The nanobody in this study covered a mostly helical surface on an EthD domain-containing protein from Fonsecaea. Leucines and alanines made up the nonpolar parts of that surface, and a short threonine-glycine loop offered backbone groups for hydrogen bonding.

Target sequence: MVYRVINLVYRSPNMTPEQFRHHYETVHAPLAVECTDPRNAPLSYTRRYVVDTGARPRGIAAPDFDCIAELTFRDEATWLRYLEGLTTGENGKRIAEDSLIFQRAAEAKLSAMELEETTVLSAETS

Starting nanobody (VHH): QVQLQESGGGLVQAGGSLRLSCAASGHASSLRLTGWFRQAPGKEREFVGAIIWFLGKTSYADSVKDRFTISRDNAKNTVYLEMNNLKPEDTAVYYCAANRYVPEDISVADDYDYWGQGTQVTVSS

Predicted structure:
């Protein structure tokens, strides 16, 4: 069983999408890893960036977020220790300060849950 | 930018009660710590108590322990200071302060990034 954390992240108005992705991948995510006690490390930490390719089917809303960050943990307790470590002391200060550079931290939407997942899709290969 | 607004101050008789509010606006959902400080005339600003938002953990100065209670309303981004059994020595300007992270010593005023303008509490004999 895997505990999932999903964070909807909003780009700083001071950055282009490319600058946002670059900063997140080369500065913020490595900083989060550096500031993490290995005993509380996530099983995975994935960032999925919104790519605007132009036209969208009529009636389909555009997403208002710029990135879906997903972390997985073996349990909720590990998630809570991870979060405490990234919000406390010198590490918490570094994470909070960097967050203000590349994202609108107050708009971020963090959700944590256990998930049941099913798949119903198949694709033809030509 | 985060803005903090205290309210609820006033004049009260010794032994009475008062409830202060600290309302946070402007990107306030990223705050992690709210503290209360007070400053009496001619004295340095002193720590009263604090609440860590995520954990709900509270901490109080010894002089107010068991008389003051800090609580939080997440829906309104508001932190409360309930003051009971007030004494003349509690007379001061009360400030709320906040941070986006939790410093190692939550009683140190210099480590708080955001401050309200203060509200006067006067306790008469």

Residues are numbered sequentially along each chain, with no antibody scheme. All three binding loops of the nanobody reached the target: CDR1 through Ser29 and Ser30, CDR2 through Phe54, and CDR3 through Arg100, Tyr101 and Val102.

Each design swapped residues in the current lead, meaning the best nanobody so far, and was compared with it. All structures and binding effects described here are computed predictions, not laboratory measurements.

## Design 1: S29Y+S30T+L55F+E104A

In the starting nanobody, Ser29 hydrogen-bonded to the backbone of target Ala106, and Ser30 rested against target Ala105 and Ala106. Binder Leu55 and Glu104 only grazed target Glu84 and Gly89, respectively. The design ranked far worse and could not be placed reliably on the target. No single swap could be blamed.

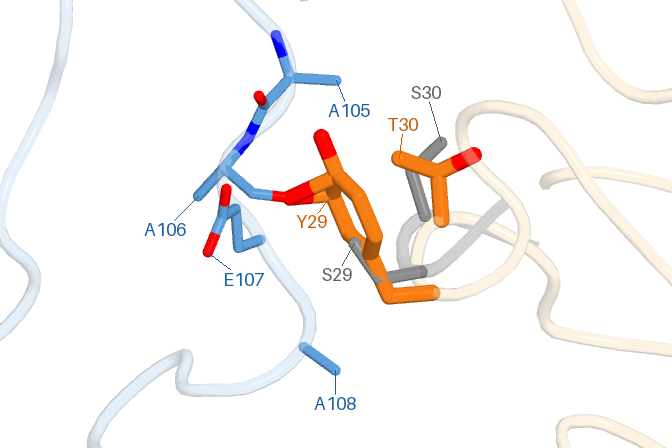
S29Y+S30T near target Ala105 and Ala106, with old side chains in gray, new ones in orange and target residues in blue. These views use one predicted model apiece and draw its polar contacts as dashes; the text counts only contacts that most of the models share.

## Design 2: R32H

Arg32 in CDR1 made only faint contact with target Thr87. Histidine was computed to be about neutral and was not kept. It sat more closely against that threonine, and binder Phe54 gained contact with target Glu84, but the extra packing brought no predicted benefit.

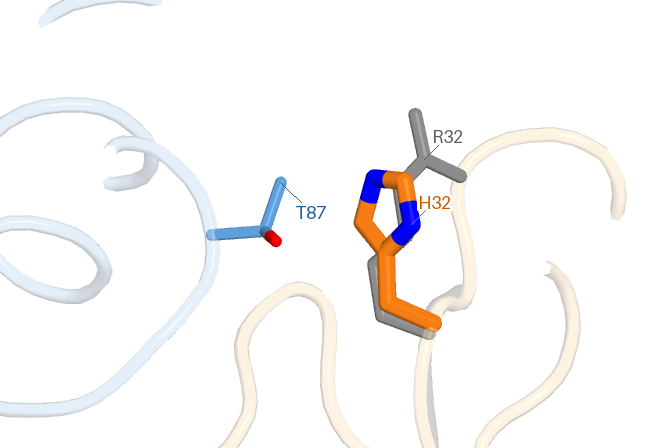
R32H beside target Thr87.

## Design 3: S29I+S30T+R100K+Y101S

Both CDR1 serines by the target's alanine pair changed, along with Arg100, which lay against target Leu100, and Tyr101, which covered target Gly92 and Lys93. The result was a much poorer predicted binder, with no dependable binding position. Glycine leaves room on a helix for a flat ring, so losing the tyrosine may have contributed.

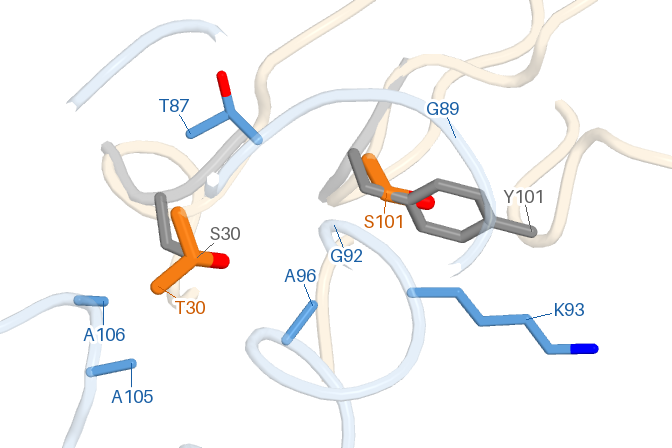
Y101S+S30T laid onto the earlier design's pose, near target Gly92, Lys93, Ala105 and Ala106.

## Design 4: S29W+S30W+R32S+V102L

In CDR1, the serines met the target's alanine pair and Arg32 brushed target Thr87. Binder Val102 formed backbone-to-backbone hydrogen bonds with target Thr87 and Gly89 while leaning on target Thr88. This combination underperformed in silico.

The new Leu102 kept those contacts and added packing against target Thr87. Binder Trp29 lost the serine's hydrogen bond, and Trp29, Trp30 and Ser32 merely skimmed target Lys109, Ala105 and Thr87, respectively. Two tryptophans may have been too bulky for CDR1 to seat properly.

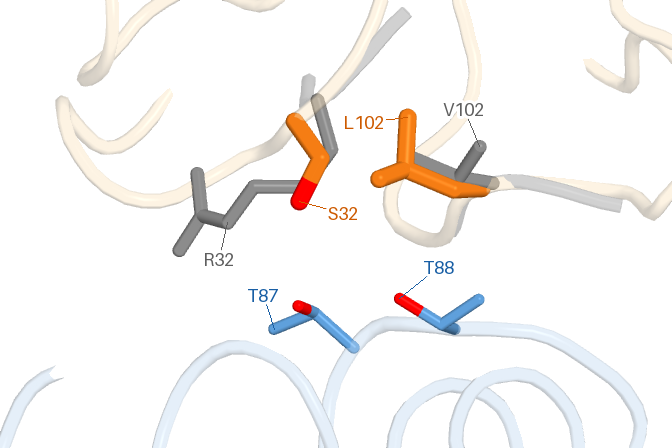
V102L+R32S with target Thr87 and Thr88.

## Design 5: F54M

Phe54 in CDR2 lay against target Leu80 and Leu83. With methionine, the design ranked about the same and was set aside. The flexible side chain kept target Leu83 and exchanged target Leu80 for Leu110, suggesting that this greasy patch did not require an aromatic ring.

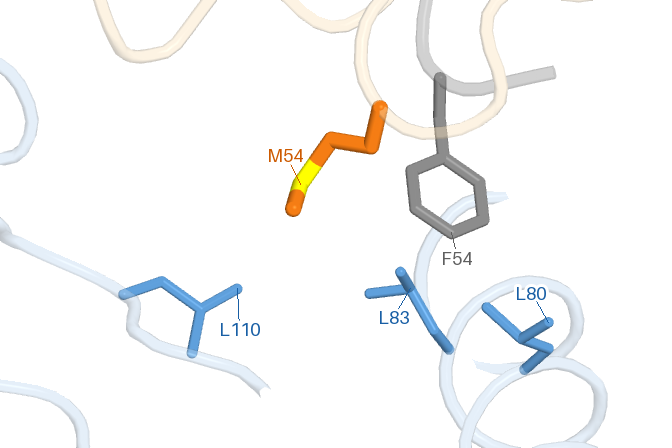
F54M among target Leu80, Leu83 and Leu110.

## Design 6: R100F

The binder's Arg100 rested on the target's Leu100. Phenylalanine made a comparable predicted binder, leaving the current lead unchanged. Its ring met the same leucine, so arginine had probably been contributing its hydrocarbon stretch more than its charge.

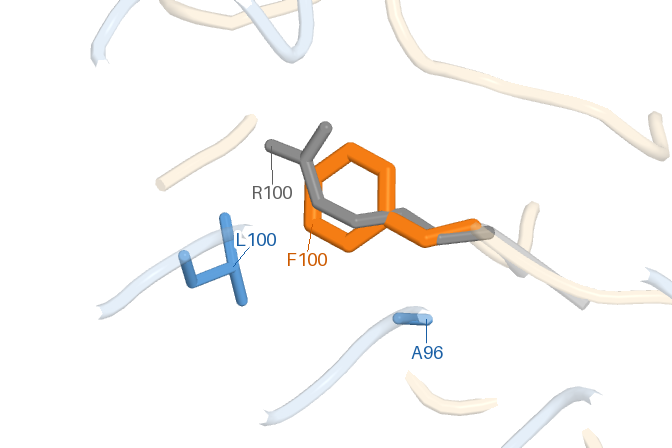
R100F beside target Ala96 and Leu100.

## Design 7: R32N+F54H+V102P+E104S

These swaps replaced binder Phe54 on the target's leucine patch, Val102 on its loop, and the lightly engaged Arg32 and Glu104. Together they were computed to be highly unfavorable, and no trustworthy complex emerged. Proline has no backbone NH to donate, so it may have disrupted the loop pairing, while histidine brought polarity to a nonpolar patch.

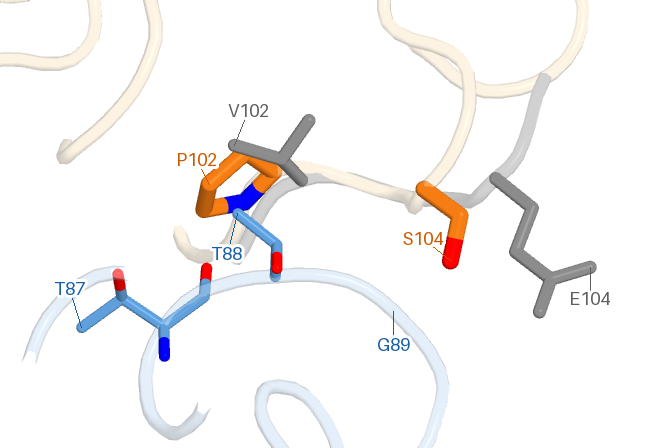
V102P+E104S near target Thr87, Thr88 and Gly89.

## Design 8: R32S+T34S+R100D+V108T

Binder Arg32 grazed target Thr87 and Arg100 lay on target Leu100, while binder Thr34 and Val108 had no consistent target contact. The set was expected to hurt badly, and the nanobody's placement became uncertain. A short, charged aspartate is a poor partner for leucine, though its effect was not isolated.

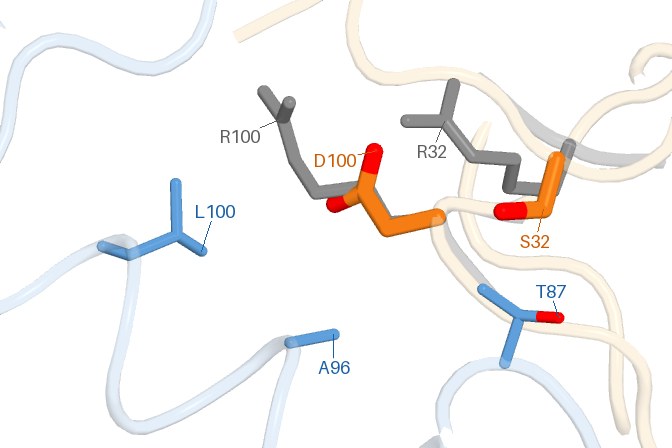
R100D+R32S with target Thr87, Ala96 and Leu100.

## Design 9: S30A

Binder Ser30 sat against target Ala105 and Ala106. Removing its hydroxyl made little difference in silico, and the swap was dropped. Alanine only just reached target Ala105, while binder Phe54 picked up target Glu84. The hydroxyl appeared dispensable.

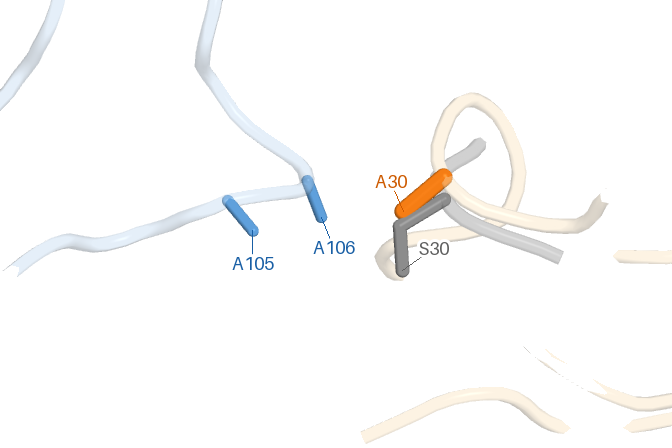
S30A next to target Ala105 and Ala106.

## Design 10: S29T+L55I+V102P+E104Y

Two hydrogen-bonding binder residues, Ser29 and Val102, changed alongside Leu55 and Glu104 at the fringe of the interface. The design ranked much worse, without a convincing bound arrangement. Proline at the loop pairing was again a suspect, but so was the change to Ser29.

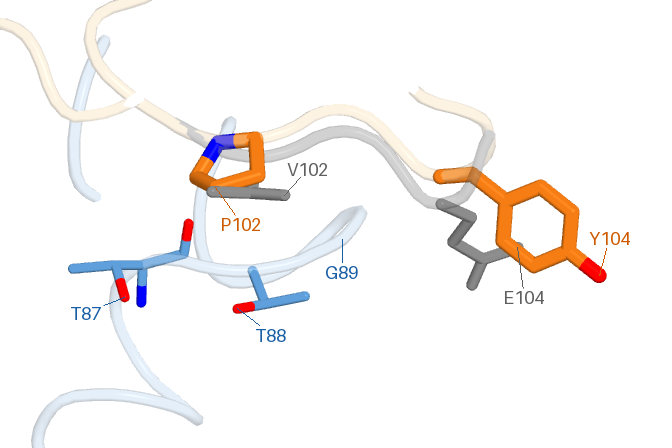
V102P+E104Y laid onto the earlier design's pose, beside target Thr87, Thr88 and Gly89.

## Design 11: S30I

Binder Ser30, against target Ala105 and Ala106, became a larger, branched hydrocarbon. This design outperformed the starting nanobody in silico and became the current lead.

Isoleucine contacted both alanines, and binder Arg100 gained a hydrogen bond to the backbone of target Ala96. The two methyl groups probably suited a nonpolar partner with enough reach, which alanine had lacked.

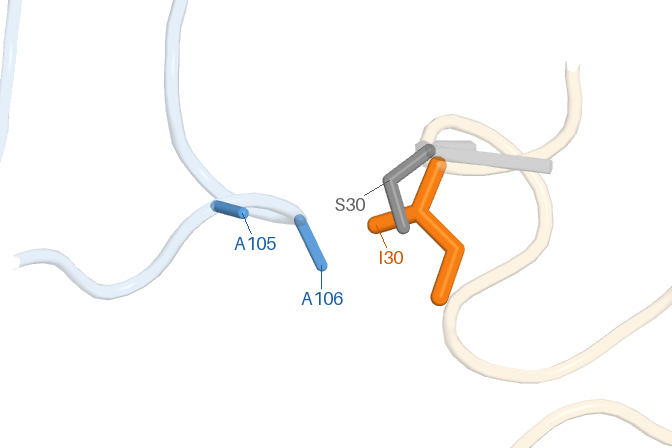
S30I next to target Ala105 and Ala106.

## Design 12: I30M+R32L+Y101D+E104M

In the current lead, Ile30 covered the target's alanine pair, Arg32 pressed against target Thr87, and Tyr101 spanned target Gly92, Lys93 and Ala96. Binder Glu104 skimmed target Gly89 and Glu90. Replacing all four gave a far poorer predicted binder with no reliable placement. Trading the tyrosine ring for a small, charged group was one plausible cause.

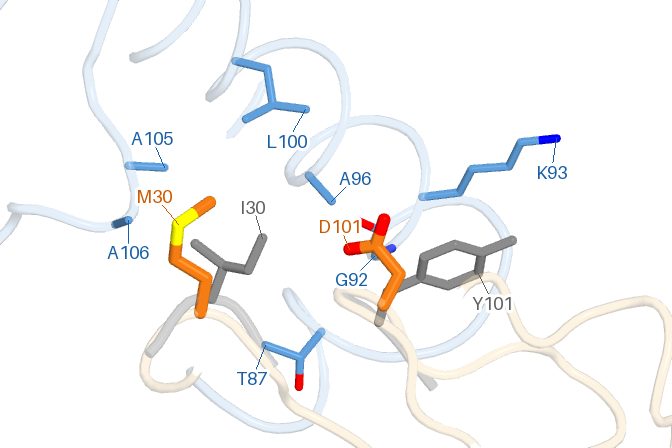
Y101D+I30M laid onto the earlier design's pose, near target Gly92, Lys93, Ala96, Ala105 and Ala106.

## Design 13: F54Y+R100A+Y101W+P103F

Binder Phe54 touched target Leu83, Arg100 engaged target Ala96 and Leu100, Tyr101 lay along the same helix, and Pro103 grazed target Gly89. The swaps were computed to be unfavorable.

Binder Trp101 kept the tyrosine's contacts and added target Gly89, which Phe103 only brushed. Binder Tyr54 scarcely reached target Leu83, and Ala100 lost both the hydrogen bond and the leucine contact. Thinner coverage of the two target leucines may have outweighed anything the larger ring offered.

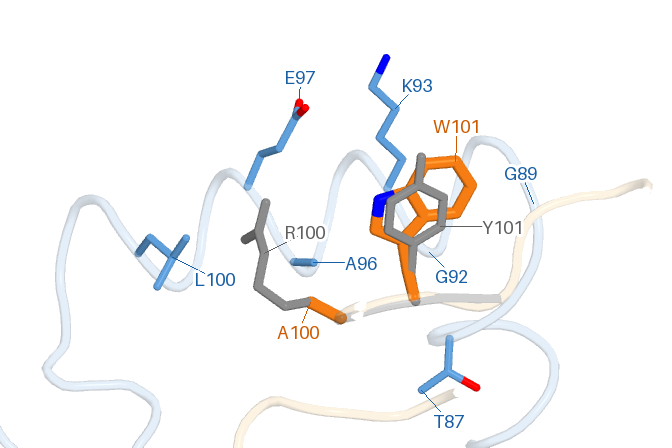
Y101W+R100A with target Gly89, Gly92, Lys93, Ala96 and Leu100.

## Design 14: L33A

Leu33 in CDR1 had no lasting contact with the target. Trimming it to alanine was expected to help, and L33A joined S30I in the current lead.

Alanine made no steady contact either. Elsewhere, binder Val102 gained packing against target Thr87, while Arg100 lost its hydrogen bond to target Ala96 and Tyr101 lost its packing there. These contacts did not explain the gain, which may have come from a change in how CDR1 settled.

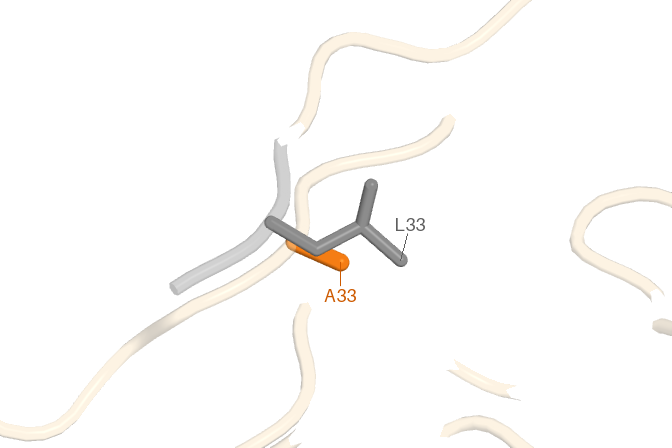
L33A, with no target residue close enough to be drawn.

## Design 15: S29F+W53F+Y101H+V102Q

Binder Ser29 bonded to target Ala106, Tyr101 covered target Gly92 and Lys93, and Val102 paired with the target loop. Binder Trp53 had no regular partner on the target. The design underperformed severely in silico, and its binding position was unresolved. Disturbing three contact points at once probably left too little to hold it.

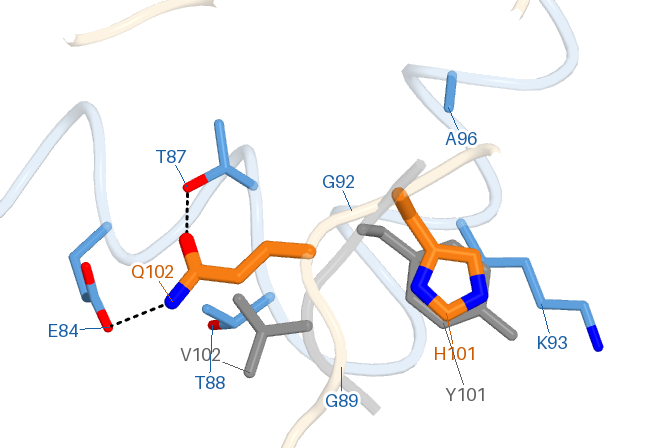
V102Q+Y101H near target Thr87, Thr88, Gly89, Gly92 and Lys93.

## Design 16: V102H

Binder Val102 made backbone hydrogen bonds with target Thr87 and Gly89 and nestled against target Thr87 and Thr88. Histidine alone ranked far worse, leaving no credible pose. Backbone bonds can depend on the side chain's fit: valine and leucine had both supported them, whereas a polar ring perhaps could not fit beside the threonines.

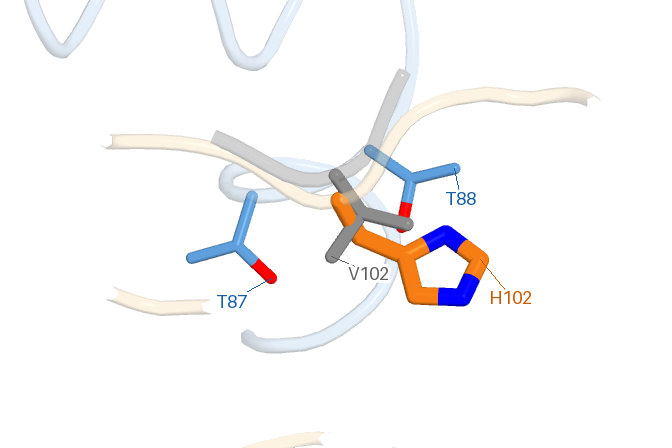
V102H beside target Thr87 and Thr88.

## Design 17: R32K+F54L+R100F+V108I

Binder Arg32 brushed target Thr87, Phe54 lay against target Leu83 and Glu84, Arg100 met target Leu100, and Val108 had no steady contact. The combination was computed to be favorable, and all four swaps entered the current lead.

Binder Lys32 now rested on target Thr87, Leu54 on target Leu83 and Phe100 on target Leu100, while Ile108 stayed unengaged. Binder His27 lost its contact with target Ala106, and binder Lys57 its salt bridge with target Glu84. Better nonpolar matching may have compensated, but no swap could take the credit, and R100F alone had been neutral earlier.

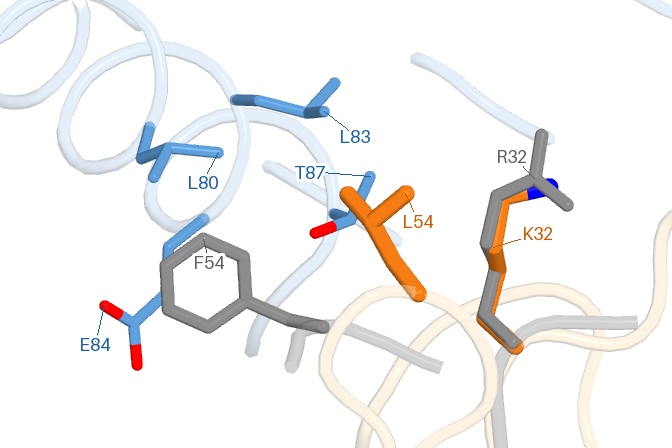
F54L+R32K with target Leu80, Leu83, Glu84 and Thr87.

## Design 18: S29Y

By this point, binder Ser29 only lightly touched target Ala106. Tyrosine made a much poorer predicted binder and was not kept. It touched that alanine just as lightly, so the contacts did not account for the drop. Its bulk may have strained CDR1.

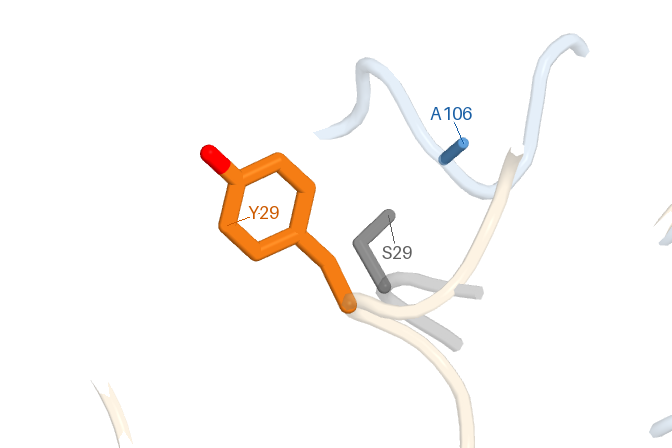
S29Y beside target Ala106.

## The final design and the target's preferences

Design 17 was the best overall, carrying S30I+R32K+L33A+F54L+R100F+V108I. It ranked far better than the starting nanobody, and its interface was predicted with confidence.

Final sequence: QVQLQESGGGLVQAGGSLRLSCAASGHASILKATGWFRQAPGKEREFVGAIIWLLGKTSYADSVKDRFTISRDNAKNTVYLEMNNLKPEDTAVYYCAANFYVPEDISIADDYDYWGQGTQVTVSS

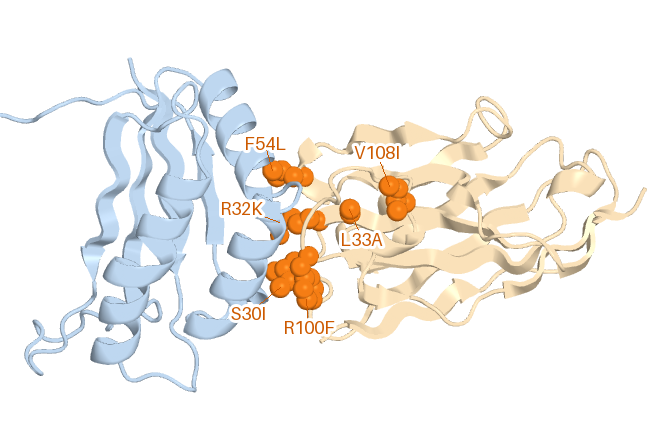
The whole final complex, with the target in pale blue, the binder in pale orange and side chains that differ from the start as orange spheres.

The predictions favored a CDR3 with a compact, nonpolar Val102, its backbone paired with target Thr87 and Gly89, and an aromatic Tyr101 over target Gly92 and Lys93. Around these, they favored hydrophobic cover: binder Ile30 on target Ala105 and Ala106, and leucine, phenylalanine or methionine at binder position 54 on target Leu83. Binder position 100 suited phenylalanine or arginine, both long enough to reach target Leu100. Binder position 32 accepted lysine, arginine or histidine beside target Thr87, and position 33 did better with alanine than leucine despite making no steady contact.

The clearest things to avoid were histidine at binder position 102 and tyrosine at 29, each very costly alone. Every design that replaced binder Ser29, Tyr101 or Val102 ranked worse, though most also carried other swaps. With that caveat, the predictions also argued against proline at 102, small or acidic residues at 100 and 101, and paired tryptophans at 29 and 30.